# Fitting a minibinder to a probable inosine/xanthosine triphosphatase

A surface rich in arginine and lysine poses an awkward chemical problem: a binder has to satisfy the charged groups while also covering the nonpolar patches and exposed backbone between them. Here a 65-residue helical minibinder faced such a site on a probable inosine/xanthosine triphosphatase.

Target sequence: MKIAIGSTNPTKVRAARNVLRKIYPRAEFIAREVSSGVPKQPHGDKQTRRGAVNRARRVREALRADLGVGLEAGIIETEYGMMTCAWVAIVDQSGRVGIGGSTNMLLPDEVAARLKAGDELGEAMDAFANIENVKHKMGAIGILTRGLSNRQRAYEQIVKLAVARFLWKDKYKK

Starting binder: LSQAEIDILMNALLDEMGLAYQAGKNLTDEVIEEIARAVTDAHGVDFEDLKPDFDYFMKNNGYGL

This is the structural model for those sequences.
Amino acid sequence: MKIAIGSTNPTKVRAARNVLRKIYPRAEFIAREVSSGVPKQPHGDKQTRRGAVNRARRVREALRADLGVGLEAGIIETEYGMMTCAWVAIVDQSGRVGIGGSTNMLLPDEVAARLKAGDELGEAMDAFANIENVKHKMGAIGILTRGLSNRQRAYEQIVKLAVARFLWKDKYKK
Amino acid sequence: LSQAEIDILMNALLDEMGLAYQAGKNLTDEVIEEIARAVTDAHGVDFEDLKPDFDYFMKNNGYGL
């Protein structure tokens, strides 16, 4: 069995592999960077989810895999302020799609202000980390939760949600 | 090292980085490498065998989502 992952980011790849190896212990995992078909930093759940599905579909086709996995993150404006969002899609050969979404974390006001000014989250977090005298490779989630979570563990949770439909083969129409 | 062994070590590194950060350490590149060396020692692995994956992680794991 071959599982294709539509990103080369080591955190995203390991998140998918850590979860899916438990379900498909003999699977070969192959990472390949593919286009999302959406802006580099998606805005809102719809655009972010579309990016995840596009990556899953495109990488599965490109590698002729049994499953394709797409992981996409973005930002969303809410009544409580600017938040993160993230989506994972898993697509099989028949076109079945498993979807999971999570990681709605409220961002600090200064991070939100930079995002509204046109920065990407990485740039906004670099500036935030310098101000707070905090520098590490844990991602926005790791920094803001002070190590209670991190980007890899957050994606792992979403991959678990996305795979759920494949654990219940005859209980979903498509 | 197999991919599974690499993943075990990198998962342990990530967990130890979280604990160090919770304990108030500043996770500089030097401190992260010290943690990685301690993880490989605890698993009976030469850090040099993990170093390509560690370097790739350090290069490609910024603050983004």
């Amino acid at each position: 069995m071959k599982i294709a992952i539509g990103s080369t980011n080591p955190t995203k790849v390991r998140a998918a592999r850590n979860v899916l190896r438990k379900i498909y212990p003999r699977a070969e995992f192959i990472a390949r960077e593919v286009s999302s078909g959406v802006p580099k930093q998606p805005h809102g759940d719809k655009q972010t989810r579309r990016g995840a599905v596009n990556r899953a579909r495109r990488v599965r086709e490109a590698l002729r895999a049994d499953l394709g996995v797409g992981l996409e993150a973005g930002i969303i404006e809410t009544e409580y302020g600017m938040m993160t969002c993230a989506w994972v899609a898993i697509v099989d050969q028949s076109g079945r799609v498993g979807i999971g979404g999570s990681t709605n974390m409220l961002l600090p006001d200064e991070v939100a202000a930079r995002l509204k000014a046109g920065d990407e989250l990485g740039e906004a977090m670099d500036a935030f980390a310098n101000i707070e005298n905090v520098k590490h490779k844990m991602g926005a989630i790791g920094i803001l939760t002070r190590g209670l979570s991190n980007r890899q563990r957050a994606y792992e949770q979403i991959v678990k949600l996305a795979v759920a439909r494949f654990l219940w083969k005859d209980k979903y129409k498509k | 090292l197999s991919q599974a062994e690499i993943d075990i070590l990198m998962n342990a590194l990530l967990d130890e980085m979280g604990l160090a950060y919770q304990a108030g350490k500043n996770l500089t590149d030097e401190v992260i490498e010290e943690i990685a060396r301690a993880v490989t020692d605890a698993h009976g692995v030469d850090f040099e065998d993990l170093k390509p994956d560690f370097d790739y992680f350090m290069k490609n794991n910024g603050y983004g989502l």

All structures and outcomes were computational predictions, judged at the interface, and none was measured. In each round a script edited the running best, which at first was the starting binder.

## The first helix and the tail

Round 1 changed L to R at position 14, where the binder's leucine rested against target Q152. Interaction with the target was predicted to be strongly disfavoured, and the variant could not be placed reliably. A long, charged side chain probably suited this packing site poorly.

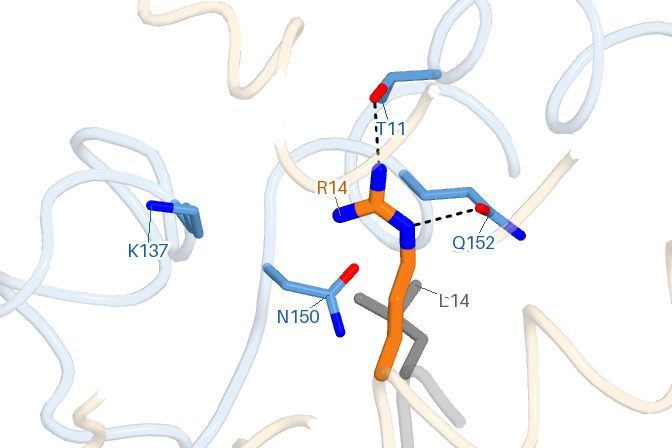
L to R at position 14, with the old side chain gray, the new one orange, and target residues T11, K137, N150 and Q152 blue. Dashes in these pictures mark polar contacts in a single prediction; the text counts only contacts that most of the models share.

Round 2 changed Y to M at position 21. The tyrosine lay against target V134, H136, I143, R146 and G147 and hydrogen-bonded to the I143 backbone. Predicted affinity held steady. Methionine touched target M138, R146 and G147, and binder Q22 gained a backbone hydrogen bond with R146, perhaps offsetting contacts lost here and at binder L27 and Y63. As with every tie, the edit was not kept.

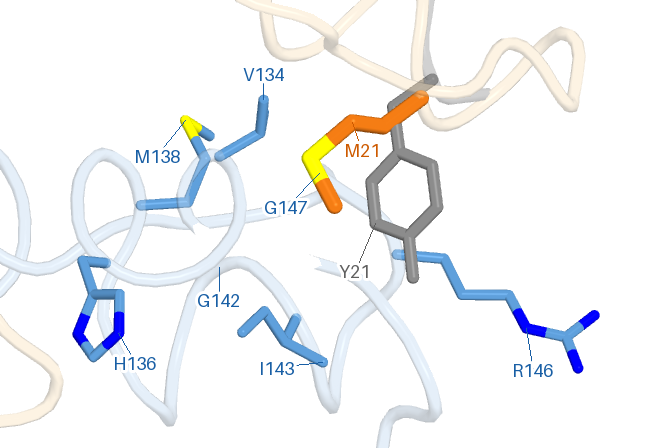
Y to M at position 21, with target M138, I143, R146 and G147.

Round 3 combined Y to Q at position 21 with G to Y at position 62. Binder Y21 covered the patch around target I143, while the G62 backbone hydrogen-bonded to target R151. Next to the running best, the variant was modelled to bind about equally well. Glutamine bonded to the target's G142 backbone and lay against R146 and G147, while the new tyrosine only grazed target N9. Position 21 apparently could manage without a ring.

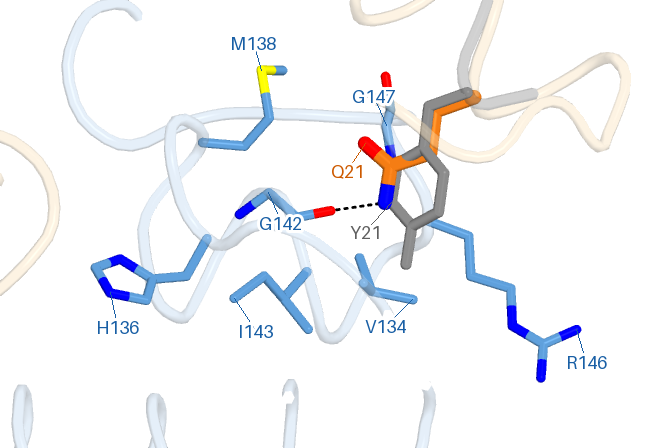
Y to Q at position 21, with target G142, I143, R146 and G147.

Round 4 changed L to A at position 14, shortening the side chain that met target Q152. With alanine in place, the binder was predicted to underperform the running best. No dependable pose emerged, but a methyl group was plausibly too small to replace leucine's packing.

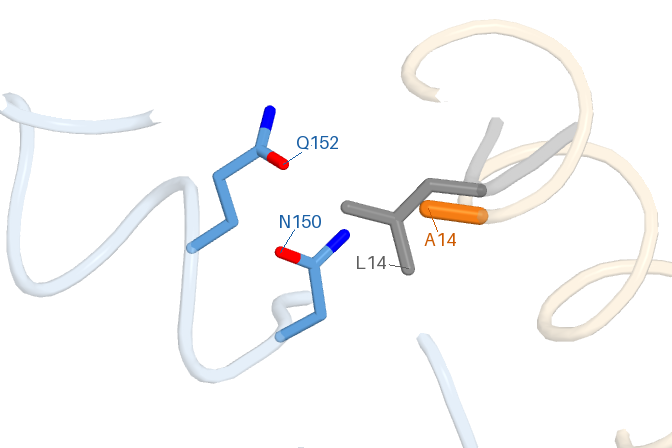
L to A at position 14, with target N150 and Q152.

Round 5 changed N to D at position 11, where asparagine hydrogen-bonded to target N18 and Q152. The computed interaction was essentially unaffected. Aspartate kept both bonds and added a salt bridge to target R153, but also sat near target E156. Attraction and repulsion may have cancelled.

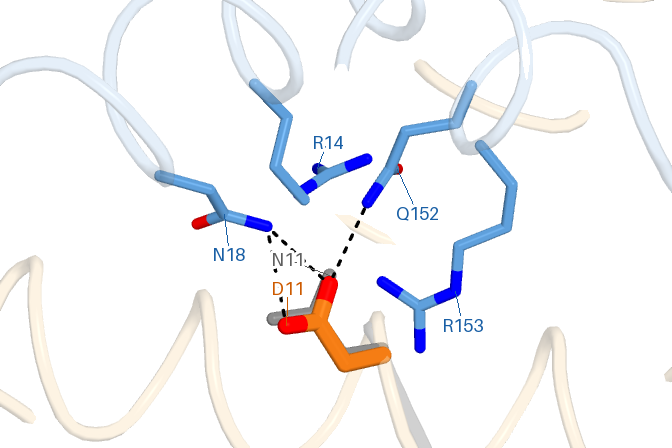
N to D at position 11, with target N18, Q152 and R153.

Round 6 paired Y to I at position 21 with Q to V at position 22. The old residues hydrogen-bonded to the target backbone at I143 and G147, respectively. Predicted affinity went down, and the binder's placement was uncertain. Neither branched, nonpolar side chain could supply those bonds, a possible cause, although the two effects could not be separated.

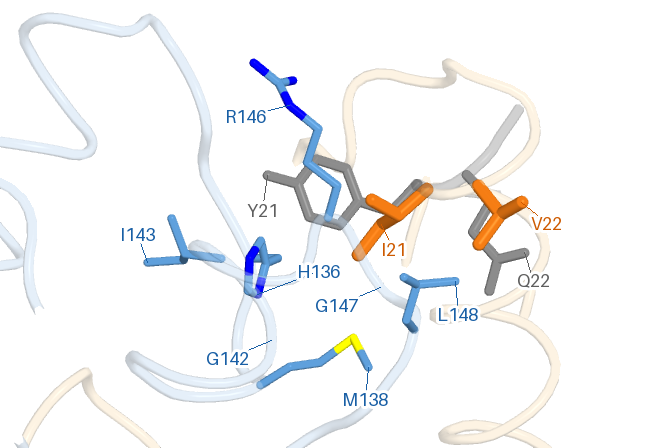
Y to I at position 21 and Q to V at position 22, with target I143, R146 and G147.

Round 7 changed Q to E at position 22 and L to Y at position 65. The glutamine bonded to the target's G147 backbone, and the leucine, at the tip of the binder's tail, nestled among target A73, G74, T84 and L121. The variant was expected to bind worse than the running best and had no reliable pose. Glutamate may have lacked a needed hydrogen-bond donor, or tyrosine may have crowded the pocket.

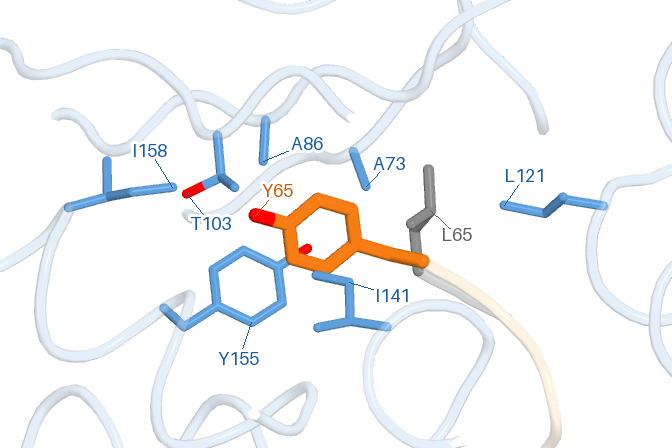
L to Y at position 65, with target A73, L121, I141 and Y155.

## Along the face of the first helix

Round 8 changed L to H at position 14, opposite target Q152. In the prediction, the binder fell short of the running best, with no trustworthy placement. Taken with arginine and alanine, histidine suggested that this spot needed both leucine's size and its nonpolar character.

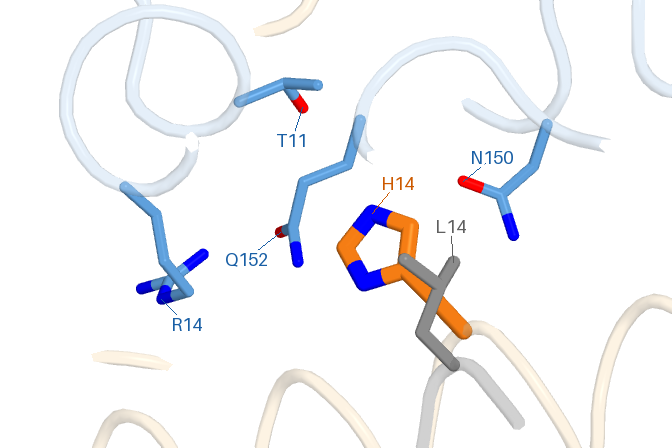
L to H at position 14, with target T11, R14, N150 and Q152.

Round 9 joined M to W at position 10 with L to H at position 14. The methionine had leaned on target R14 and the leucine on target Q152. Interaction was predicted to be strongly disfavoured, and the pose was unresolved. Because histidine alone had cost less, the bulky tryptophan probably added a penalty in this pairing.

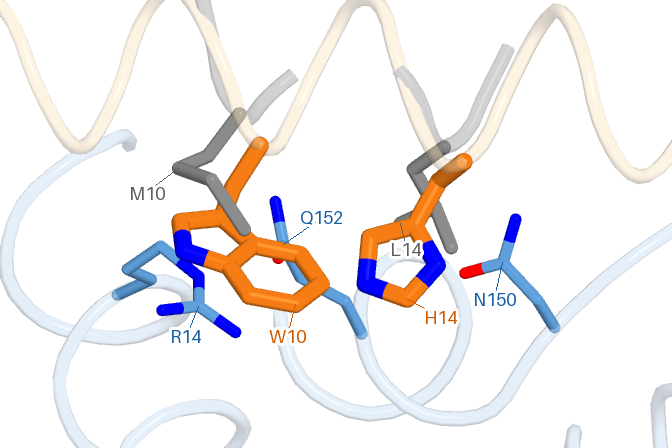
M to W at position 10 and L to H at position 14, with target R14, N150 and Q152.

Round 10 changed A to I at position 4, where alanine just brushed target R21. Computed affinity stayed about level. Isoleucine made fuller contact with that arginine, but the extra packing seemed to add little.

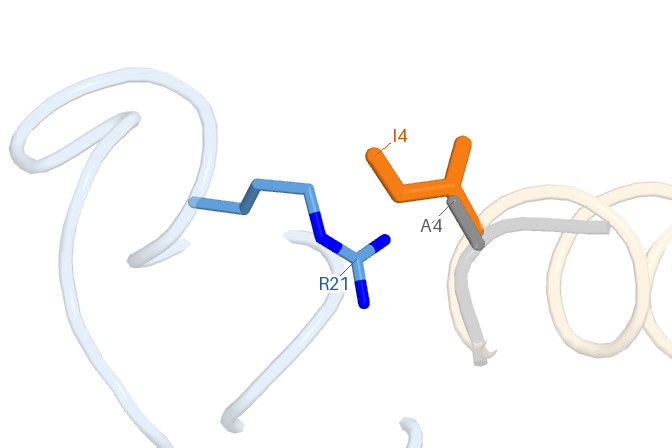
A to I at position 4, with target R21.

Round 11 changed Y to D at position 21, replacing the ring that spanned target V134, H136, I143, R146 and G147. The variant was predicted to bind far worse than the running best, and no credible pose was found. Since methionine and glutamine had been tolerated, the likely trouble was a short, charged group shedding water against a partly nonpolar patch.

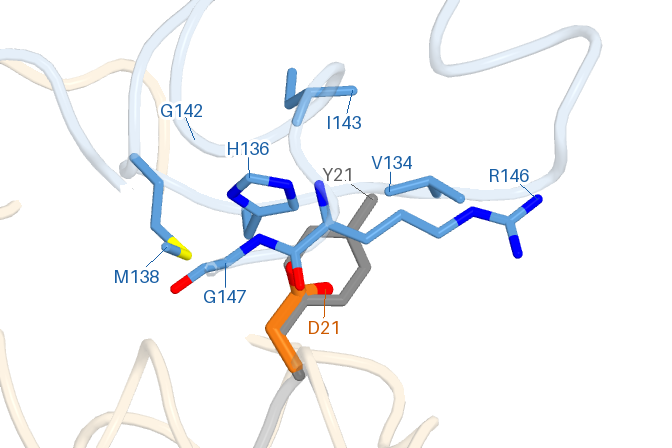
Y to D at position 21, laid onto the earlier design's pose, with target V134, I143 and R146.

## The tail and the target's arginines

Round 12 changed N to A at position 61 and Y to T at position 63. The asparagine hydrogen-bonded to target T11 and the K137 backbone, while the tyrosine lay across target M125, D126, A129 and I143. With both edits, the binder was predicted to outbind the running best, and both were carried forward.

Alanine touched target K137 and bonded through its backbone to target R151. Threonine kept a backbone bond with target A140 and added hydrogen bonds to target D126 and the G122 backbone. Smaller residues may have let the tail make better polar contacts, though neither edit was tested alone.

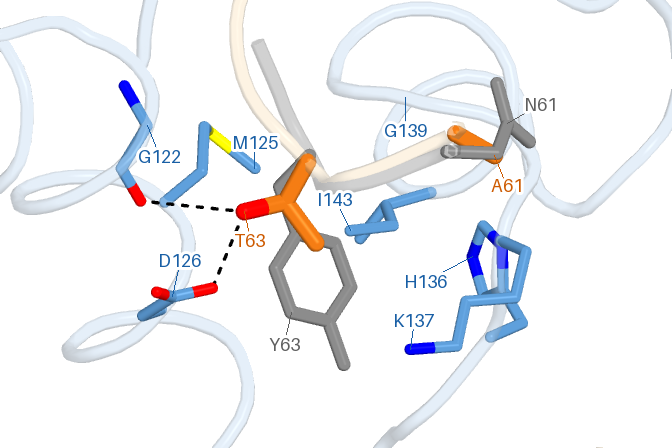
N to A at position 61 and Y to T at position 63, with target G122, D126, K137 and I143.

Round 13 changed D to E at position 7 and L to M at position 65. The aspartate formed salt bridges with target R14, R17 and R21, and the leucine now touched target Q41 and A73. The modelled interaction was strongly disfavoured, leaving no dependable structure. A longer acid might have misfit the arginine cluster, or methionine might have filled the pocket poorly.

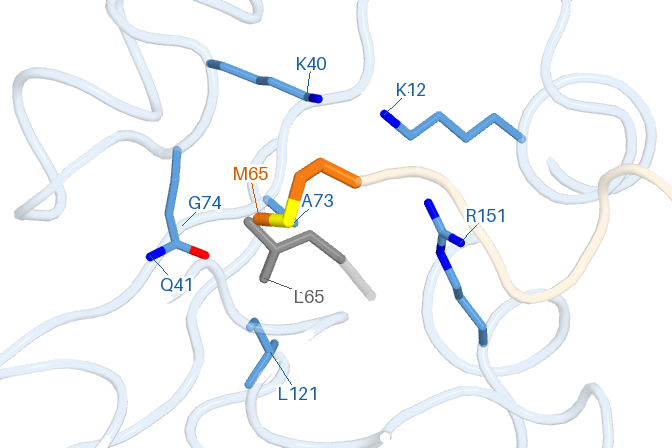
L to M at position 65, with target Q41, A73, L121 and R151.

## The helices facing the target's N-terminal helix

Round 14 changed N to S at position 11, the hydrogen-bonding partner of target N18 and Q152. Predicted affinity went up, and serine joined the running best. It kept both bonds, while binder A4 settled against target R21. A shorter side chain than asparagine or aspartate perhaps let the helix sit closer.

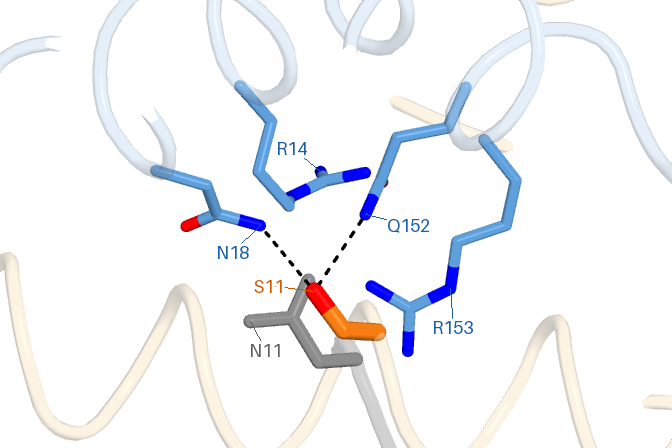
N to S at position 11, with target N18, Q152 and R153.

Round 15 again changed A to I at position 4, where alanine now rested on target R21. Next to the running best, this variant was predicted to bind worse, so alanine stayed. Isoleucine touched the same arginine, so the contacts did not explain the drop. The contrast with round 10 suggested that the intervening edits had left less room.

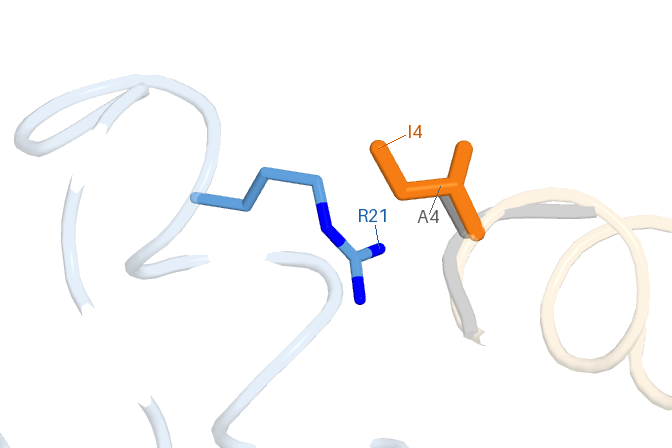
A to I at position 4, beside target R21.

Round 16 changed F to W at position 57, in the binder's third helix, where phenylalanine lay against target K137. With tryptophan in place, the binder was expected to outbind the running best, and the edit was kept. The new ring met target P10. Binder L65 gained contact with target Y155 and backbone bonds with target A140 and I141, while binder G64 lost its bond to target R151. Aromatic rings pack well on proline, so that contact, the rearranged tail or both may have helped.

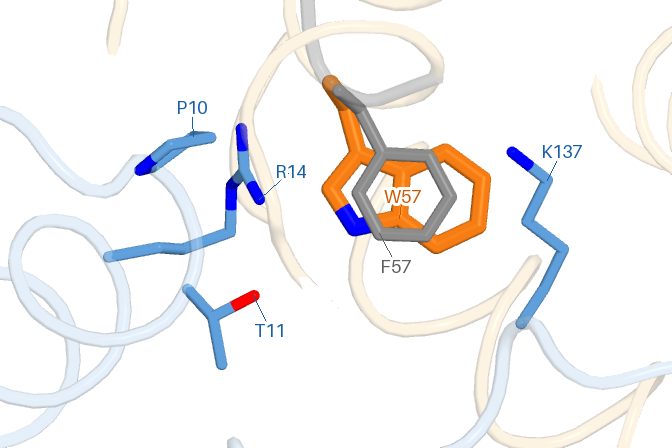
F to W at position 57, with target P10, T11, R14 and K137.

## The whole interface

The overall best design carried N to S at position 11, F to W at position 57, N to A at position 61 and Y to T at position 63. It was predicted to bind far better than the start, with a confidently modelled interface.

Its sequence: LSQAEIDILMSALLDEMGLAYQAGKNLTDEVIEEIARAVTDAHGVDFEDLKPDFDYWMKNAGTGL

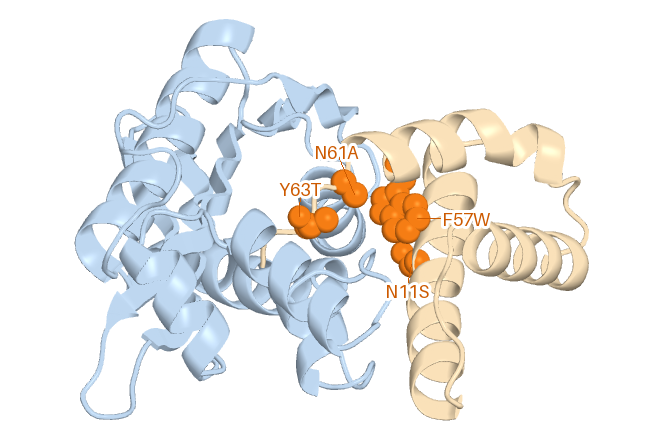
The whole final complex, with the target pale blue, the binder pale orange and the side chains that differ from the start as orange spheres.

On the binder's first helix, the predictions favoured a small hydrogen-bonding residue at position 11, leucine at 14 and, in the later background, alanine at 4. The acids D7 and D15 paired with target arginines. Position 21 accepted tyrosine or a long, uncharged side chain, and Q22 bonded to the target backbone. Further along, the predictions favoured tryptophan at 57 against target P10, the compact pair A61 and T63, and a tail that offered its backbone for hydrogen bonds while L65 filled a largely nonpolar pocket.

They argued against charged, polar or very small residues at binder position 14, aspartate at 21 and probably tryptophan at 10. Replacements for binder D7, Q22 and L65 fared poorly only in paired edits, so the case for keeping each was suggestive rather than settled.